Designing an antibody Fv against CutA

The binder covers a mixed surface on the divalent-cation tolerance protein CutA from Saprospiraceae: a helical patch of hydrophobic side chains edged by lysines, loops carrying acidic residues, and strands that display a tyrosine and a tryptophan. All structures and binding outcomes here are computational estimates, and none has been measured.

Target sequence: MKNKIILFYVPCDLKKTAQNLAKKTLHAKLAACAQIFPVQSLYLWDNKVTDTSEFVLILKTLKSKVKPLKKLLESIHPYETPAILTTVMDVNKAYYQWMMESLESE

Starting binder: VH: QVQLVESGGGLVQPGRSLRLSCAASGFYLSFKNMHWVRQVPGKGLEWVSGIDRNEGITVYADFVKGRFTIARDNAKNSLFLQMNSLRAEDTALYYCAKQNMLLPGKPTFIGVWGQGTTVTVSS VL: AIQMTQSPSSLSASVGDRVTITCRTSQTISSNFNWYQQKPGKAPKLLIYDTSHLQSGVPSRFSGSGYGTDFTLTISSLQPEDFATYFCQQMEGLTLAFGQGTKVEIK

Computed backbone of the complex, before any changes:
């Protein structure tokens, strides 16, 4: 038996942005847990490597919540075109059960 | 679809008050930087006030400081401009405007405007 | 606050003409300098952001350039739909400043 969850990886411009998105998604019962960490982001702009700071929002959710969570994030994220990455993760049974109770209990 | 609809404009006497409203649809207003911008017919655009998406910090143009207050109501997904001690020079079309951000540390601009609501301050 | 002065205030041009509008700022600008188009009875529409980047859906005949205190909007070959008023704009944090506008009229 495999207990599978979905991990969202969502870069944000500021820590406060990531916190506000996390709170909204948790209160909507679309994510069970959020983690936030600082990153260094590098990308091309005007043929130059831009070097900036971002904060990654990690959200843990269930497959049934993926579509509504993506839609919510697109509606609240400050970027015009936010990166909203997802991956399937195997998780220990007890944590999976806790997530099911947290997200499916109304 | 993203949309802003202003209301609450009208004819008002100098020294009186008026409250403008802006209803947002297609996005959560409290998660965006929002602005009021005005325009006298046949003249340029003039920034009035802004409110920050994260902390709710408000800023005002010098010509309206102390008279106008920008606020939002998250439950109604609406932006407001309380205008007190109105003067004839406050006569203008008032736009609600949404600030967009393309990428982190990259340019920002006004990406969405309402159609505006007219305020006329006259005896 | 940053003062922004556009030149000219108005101009008349024919379809096919090259049109140049300038905006001079009271302080050096490094980022968040934008251009908007406004047609009568309509809200402004973003054309160019961060000096030279075209907004999605804006024709390639529009271009922007500038450095320091001098910025330029160019229309390489004016079309009938380009008769409008153009505004330069600077954003600094949560604060905005606009130029007074340039009206482009048909000759």

Numbering runs sequentially along each chain and follows no antibody scheme. Binder residues are marked heavy or light, and all others belong to the target. At the start, heavy CDR-H1 and CDR-H2 lie along the helices and nearby loops, while CDR-H3 and light CDR-L2 gather around target W45. Each step mutates the running best, which is initially the starting design.

1. Q: Heavy R53, in CDR-H2, forms a salt bridge with target D13, hydrogen bonds to T17 and rests against P78. What follows from R to Y at position 53? A: The modelled interface deteriorates sharply, and the starting design stays. The variant cannot be placed reliably, so its contacts are unknown. Tyrosine keeps bulk and a hydrogen-bonding group but has no positive charge, which suggests that pairing with D13 matters.

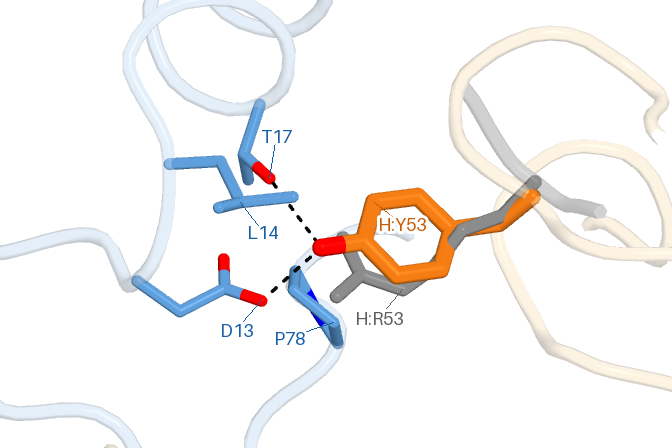
R to Y at heavy position 53 near target D13, T17 and P78, with the old side chain gray, the new one orange and target residues blue. Dashes in these pictures mark polar contacts in a single prediction; the description keeps to bonds found in a majority of the models.

2. Q: Heavy F31, in CDR-H1, lies against target N20, L21, K24 and I76 on the helices. How does F to V at position 31 fare? A: Predicted affinity is lower, and the mutation is dropped. No dependable binding arrangement emerges. Valine is hydrophobic too, but probably too short to span the patch that the ring covers.

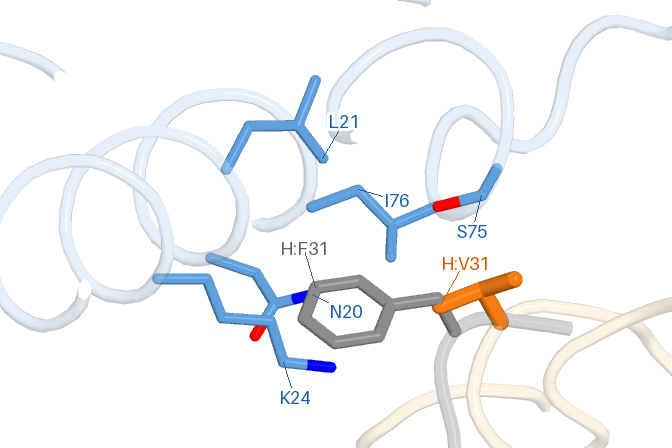
F to V at heavy position 31, beside target N20, L21, K24 and I76.

3. Q: Heavy F31 covers that helical patch, and heavy N100, in CDR-H3, hydrogen bonds to target E80. What happens with F to W at position 31 and N to K at position 100? A: Predicted affinity is much lower, so neither is kept. The model leaves the binder's placement uncertain. Lysine would seem to suit E80, but either larger side chain might fit poorly, and their effects cannot be separated.

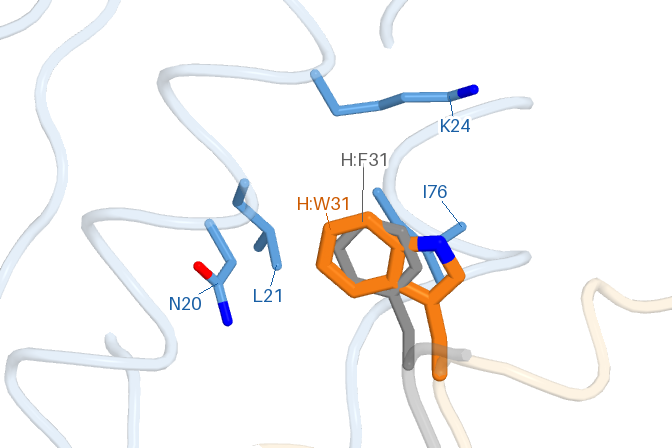
F to W at heavy position 31, with target N20, L21, K24 and I76.

4. Q: Heavy K32, in CDR-H1, donates a hydrogen bond to the backbone of target H77. What does K to F at position 32 do? A: The modelled interface improves, and this becomes the running best. The new ring lies against S75, I76, H77 and P78, where a helix runs into a loop. Covering this stretch is probably worth more than a hydrogen bond from a flexible lysine.

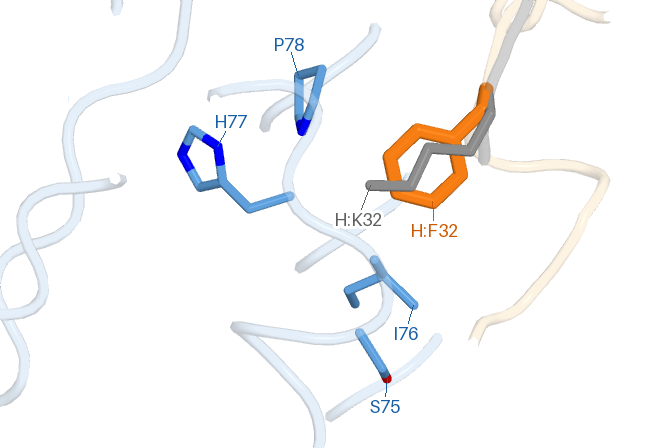
K to F at heavy position 32, beside target S75, I76, H77 and P78.

5. Q: Heavy Y28, in CDR-H1, touches target K24, L72 and I76 and shares a backbone hydrogen bond with S75, while heavy R53 pairs with D13. What comes of Y to T at position 28 with R to N at position 53? A: The modelled interface deteriorates greatly, and both are discarded. The predicted complex is too uncertain to read. Both replacements are shorter, and losing the ring, the charge or both could be responsible.

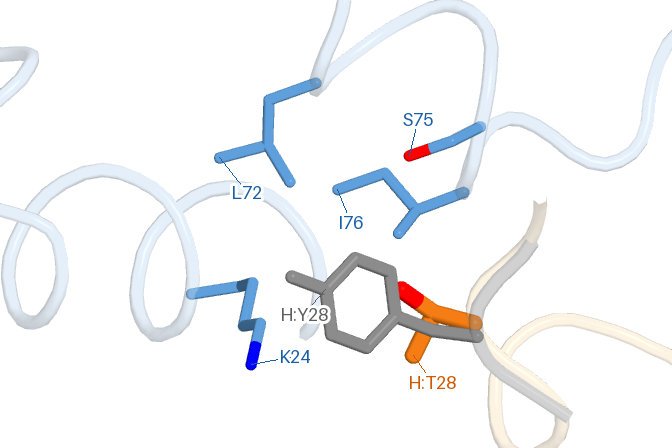
Y to T at heavy position 28, laid onto the earlier design's pose near target K24, L72, S75 and I76.

6. Q: Heavy F31 sits on the helices, while light D50, in CDR-L2, hydrogen bonds to target W45 close to the similarly charged D46. What about F to W at heavy position 31 with D to T at light position 50? A: Predicted affinity is lower, and the running best stands. Heavy W31 keeps the old contacts and adds P78, and light T50 rests on W45. CDR-H2 gains contact with L14, but heavy Y28 loses L72 and its backbone bond to S75, and heavy F32 also loses S75. The larger ring may displace its neighbours, though the light mutation could contribute despite removing a likely repulsion.

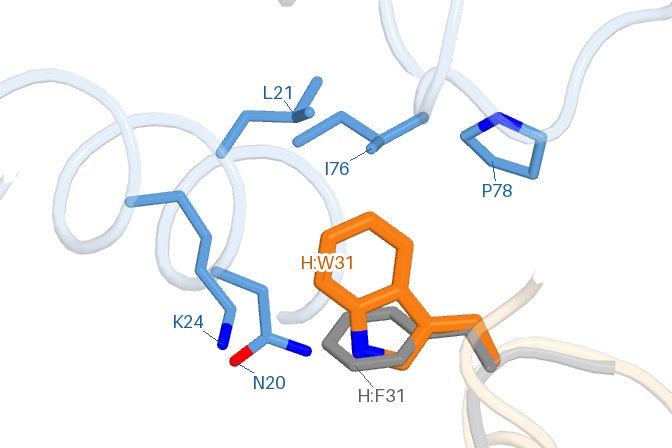
F to W at heavy position 31 near target N20, L21, K24, I76 and P78, with the old binder laid onto the new pose.

7. Q: Heavy Y28 touches the helices, and heavy M101, in CDR-H3, meets target D13, P78 and Y79, with backbone hydrogen bonds to P78 and E80. How do Y to L at position 28 and M to I at position 101 fare? A: Predicted affinity is about the same, and the pair is not adopted. Heavy L28 retains K24 and I76, while heavy I101 retains packing with P78 and Y79 and the backbone bond to E80. Elsewhere, gains at L14 and P78 may offset the helical contacts that heavy F31 and heavy F32 give up.

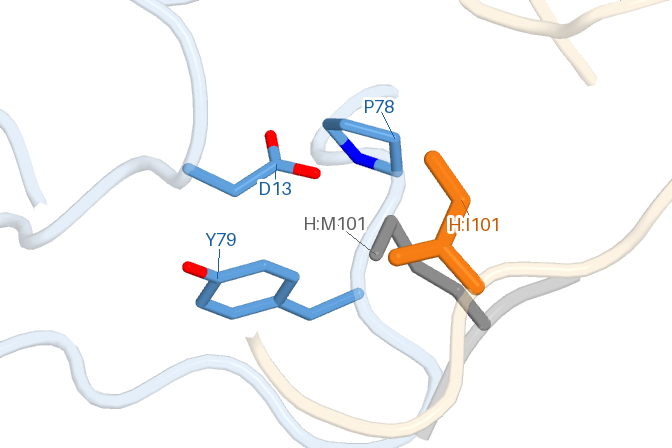
M to I at heavy position 101, with target D13, P78 and Y79.

8. Q: Heavy P104, in CDR-H3, sits against target E54 and Y79, and its backbone hydrogen bonds to Y43. What is the effect of P to V at position 104? A: The modelled interface is essentially unchanged, so proline stays. Valine preserves these contacts and also reaches D13. Proline's rigid ring seems dispensable, but another small nonpolar side chain brings no evident gain.

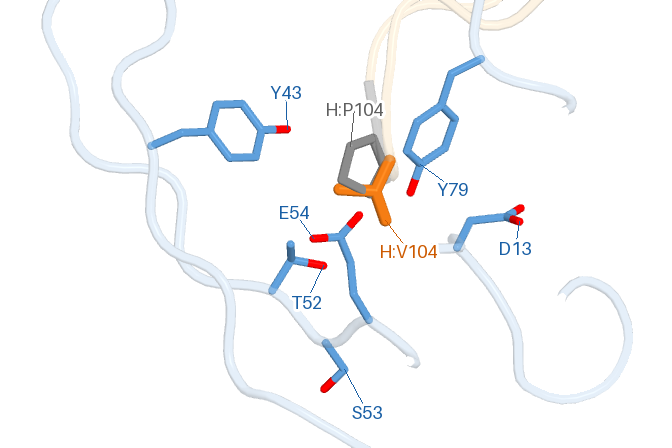
P to V at heavy position 104, among target D13, Y43, E54 and Y79.

9. Q: Heavy Y28 lies on the helices, and heavy L102, in CDR-H3, touches target W45. What happens with Y to L at position 28 and L to I at position 102? A: The modelled interface deteriorates, and neither is retained. Heavy L28 again holds only K24 and I76, and heavy I102 touches W45 and E80. Heavy F31 trades K24 for T17 and P78, while heavy F32 loses S75 and I76. Similar losses are tolerated in step 7, so the contacts do not clearly explain the difference.

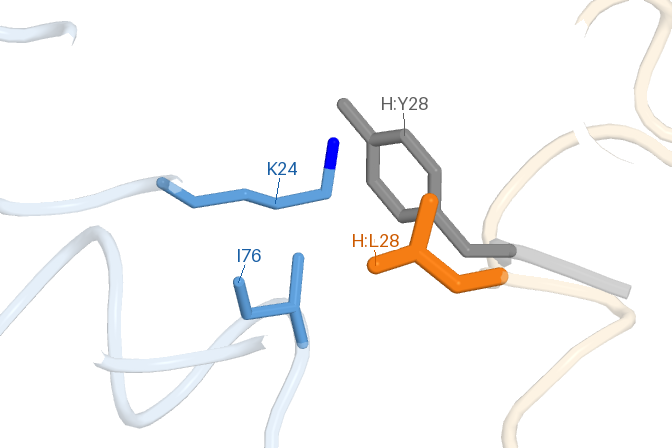
Y to L at heavy position 28 beside target K24 and I76, with the old binder laid onto the new pose.

10. Q: Heavy F31 covers the patch around target L21, and heavy R53 engages D13, T17 and P78. Where do F to I at position 31 and R to D at position 53 lead? A: Predicted affinity is far lower, leaving the running best in place. There is no trustworthy model of this complex. Aspartate would plausibly repel D13, and isoleucine may cover the helices less well than a ring.

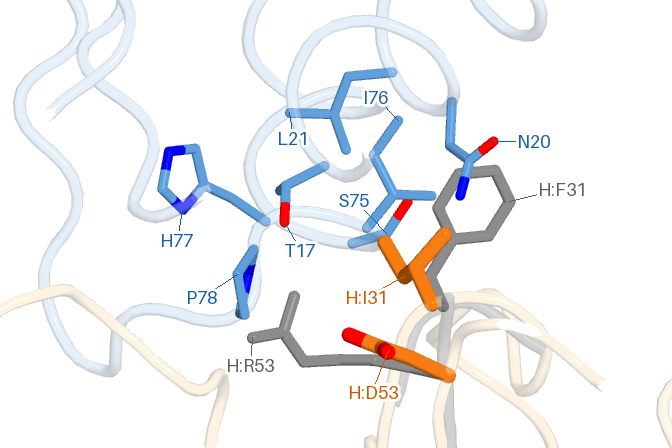
F to I at heavy position 31 and R to D at heavy position 53, laid onto the earlier design's pose near target T17, N20, L21, I76 and P78.

11. Q: Heavy G26, in CDR-H1, only grazes target S75, and heavy L103, in CDR-H3, lies against Y43 and W45. What do G to S at position 26 and L to I at position 103 do? A: Predicted affinity holds about level, and neither is carried forward. Heavy S26 remains at the fringe, heavy I103 keeps Y43 without W45, and heavy K106 no longer packs against T50. Those lost contacts appear to matter little in this setting.

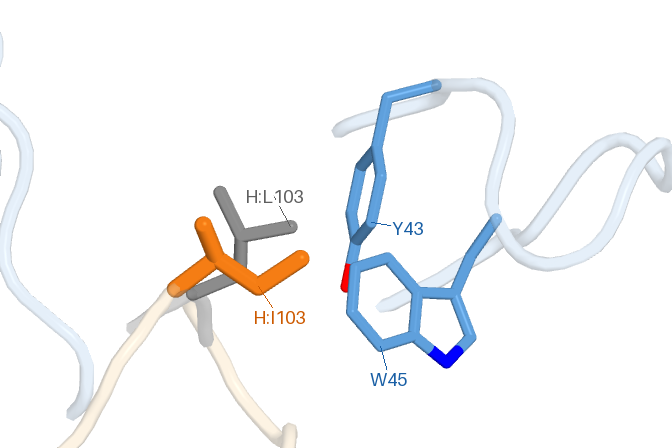
L to I at heavy position 103, beside target Y43 and W45.

12. Q: The ring of heavy Y28 meets target K24, L72 and I76. How does Y to Q at position 28 fare alone? A: The modelled interface deteriorates, so tyrosine stays. Glutamine hydrogen bonds to K24 and keeps both I76 and the backbone bond to S75, but loses L72. A polar bond apparently does not replace broad hydrophobic contact here.

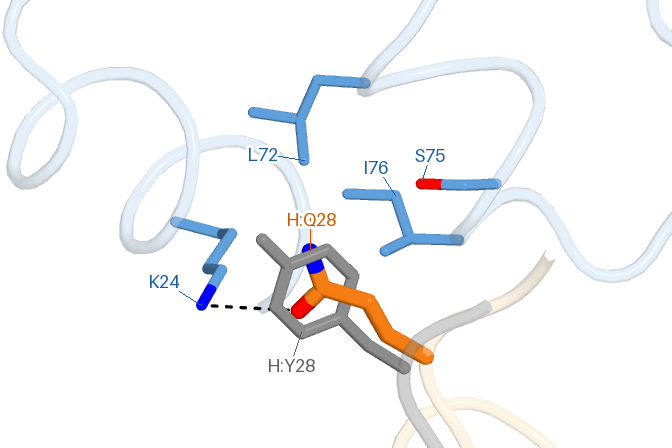
Y to Q at heavy position 28, with target K24, L72, S75 and I76.

13. Q: Heavy R53 pairs with target D13, and heavy F109, in CDR-H3, rests against E80. What results from R to Y at position 53 with F to K at position 109? A: Predicted affinity is lower, and the pair is set aside. Heavy Y53 hydrogen bonds to D13 and T17 and touches P78, while heavy K109 forms a salt bridge with E80. Given step 1, the likely cost is the missing charge beside D13, which the new salt bridge does not seem to repay.

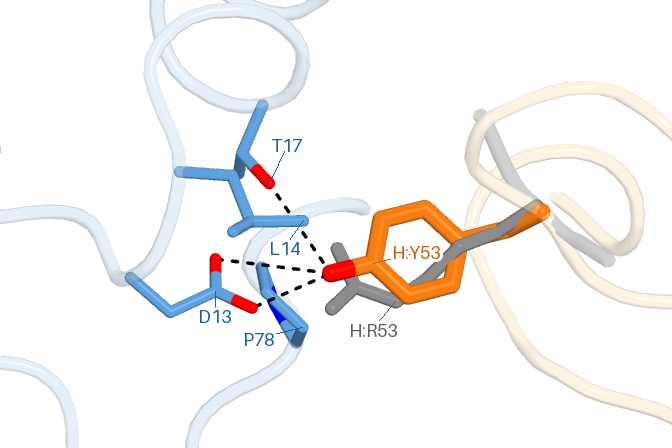
R to Y at heavy position 53, near target D13, L14, T17 and P78.

14. Q: Heavy P107, in CDR-H3, touches target W45, and light Q55, in CDR-L2, scarcely reaches E80. What about P to F at heavy position 107 with Q to Y at light position 55? A: Predicted affinity is higher, and both join the running best. Heavy F107 lies against W45, and light Y55 both packs against E80 and hydrogen bonds to it. These contacts seem to outweigh those that other CDR-H3 residues lose with Y43 and W45, although neither mutation can take the credit alone.

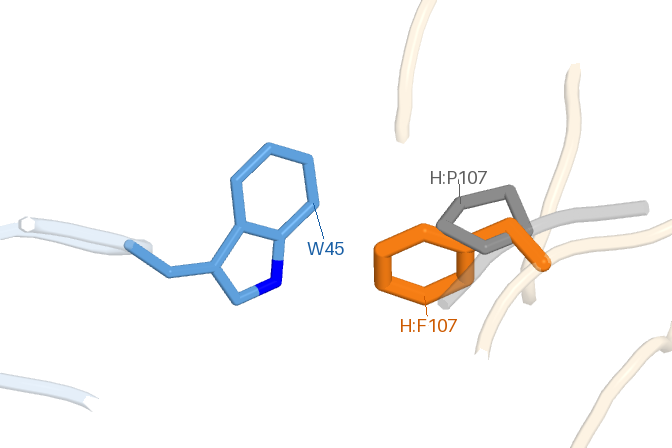
P to F at heavy position 107, beside target W45.

15. Q: Heavy M101 now touches target D13 and Y79 and bonds through its backbone to E80, which heavy L102 also touches. What follows from M to I at position 101 and L to I at position 102? A: The modelled interface is about as good as before, and the running best stands. Heavy I101 exchanges D13 for packing and a backbone bond with P78, and both isoleucines keep E80. Heavy N100 gains a hydrogen bond to E80, while light Y49 loses W45. Similar hydrophobic side chains seem acceptable in this background.

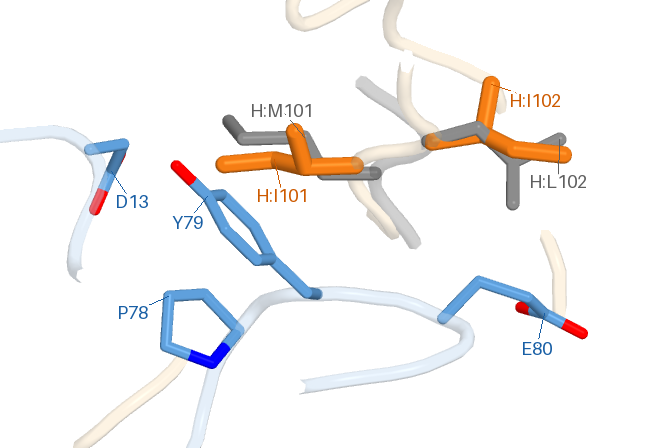
M to I at heavy position 101 and L to I at heavy position 102, with target D13, P78, Y79 and E80.

16. Q: Heavy F107 rests on target W45. What does F to M at position 107 change? A: Predicted affinity hardly moves, and phenylalanine is retained. Methionine also lies against W45, which suggests that this contact does not require an aromatic partner.

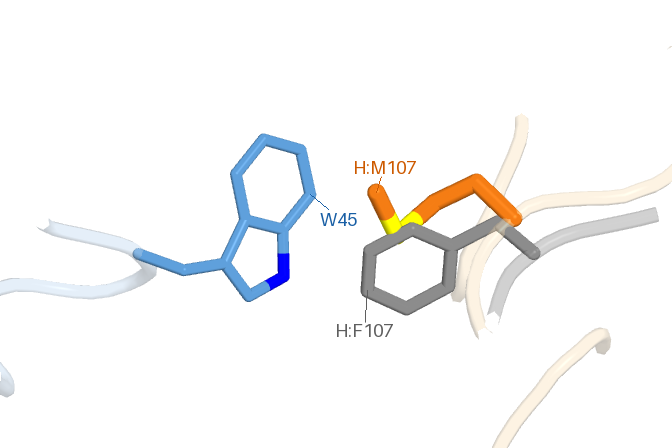
F to M at heavy position 107, next to target W45.

17. Q: Heavy F32 covers target S75 through P78, and heavy F107 meets W45. What happens when F to K at position 32 and F to P at position 107 restore the starting residues? A: The modelled interface deteriorates, so both phenylalanines stay. Heavy K32 returns to bonding with the H77 backbone, heavy P107 still touches W45, and light Y55 loses its packing against E80. Heavy N54 gains hydrogen bonds to T17 and N20. Undoing step 4 could explain the decline, leaving the contribution of position 107 unsettled.

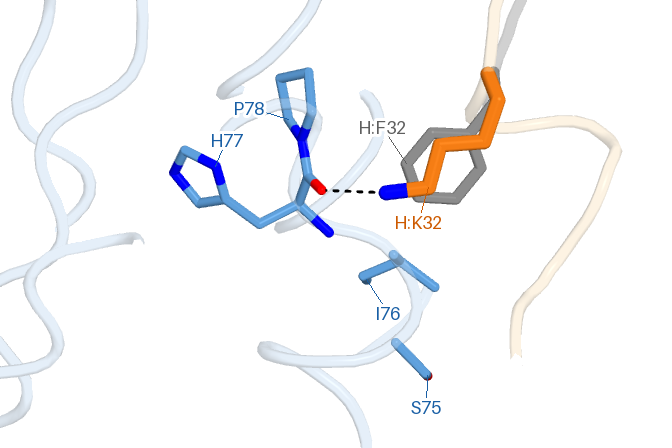
F to K at heavy position 32, beside target S75, I76, H77 and P78.

18. Q: Heavy N54, in CDR-H2, touches target K16, and heavy P104 sits against target E54 and Y79. How do N to F at position 54 and P to R at position 104 fare? A: Predicted affinity is much higher, and both are kept. Heavy F54 covers L14 as well as K16. Heavy R104 extends along Y43, T52 and Y79 and forms a salt bridge with target E54, while heavy M101 gains P78. Added hydrophobic cover and charge pairing are both plausible causes, but their shares are unknown.

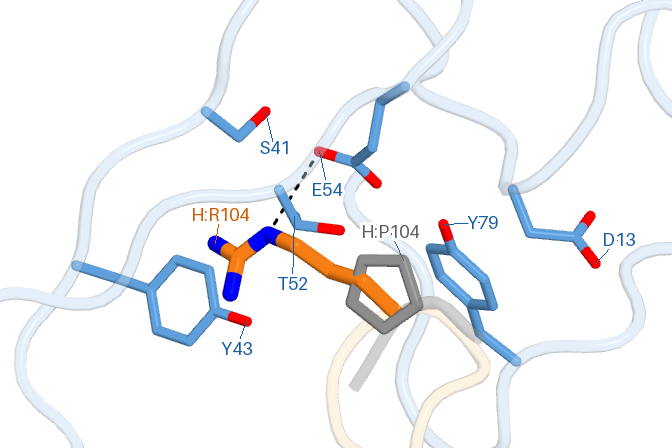
P to R at heavy position 104, among target Y43, T52, E54 and Y79.

The best design overall comes from step 18. Its heavy chain carries K to F at position 32, N to F at position 54, P to R at position 104 and P to F at position 107, and its light chain carries Q to Y at position 55. Its interface is modelled with confidence, and its predicted affinity is far higher than that of the starting design.

Final binder: VH: QVQLVESGGGLVQPGRSLRLSCAASGFYLSFFNMHWVRQVPGKGLEWVSGIDRFEGITVYADFVKGRFTIARDNAKNSLFLQMNSLRAEDTALYYCAKQNMLLRGKFTFIGVWGQGTTVTVSS VL: AIQMTQSPSSLSASVGDRVTITCRTSQTISSNFNWYQQKPGKAPKLLIYDTSHLYSGVPSRFSGSGYGTDFTLTISSLQPEDFATYFCQQMEGLTLAFGQGTKVEIK

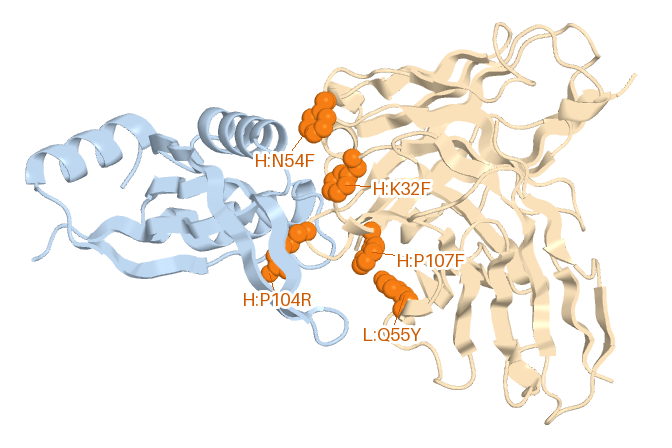
The whole final complex, with the target pale blue, the binder pale orange and the side chains that differ from the start as orange spheres.

On this target's helices, the predictions favor broad hydrophobic cover from CDR-H1. Heavy F32 against S75 through P78 is the only gain traced to a single mutation. Phenylalanine is also favored at heavy position 31, as is tyrosine at heavy position 28, where leucine is tolerated in one pairing but not in another.

At the acidic sites, they favor heavy R53 beside D13. Heavy R104 at target E54 is favored together with heavy F54 over L14 and K16. Light Y55 at E80 is favored together with phenylalanine or methionine at heavy position 107, against W45. Heavy positions 101 to 103 supply nonpolar contacts and a backbone bond to E80, and the variants with isoleucine there bring no predicted gain.

The predictions argue against removing or reversing the charge at heavy position 53, shrinking heavy F31, or putting a smaller polar residue at heavy position 28. Tryptophan at heavy position 31 also looks unfavorable, though it appears only alongside other mutations. A new hydrogen bond or salt bridge is no assurance of higher predicted affinity when it comes at the expense of existing ring contacts or the pairing with D13.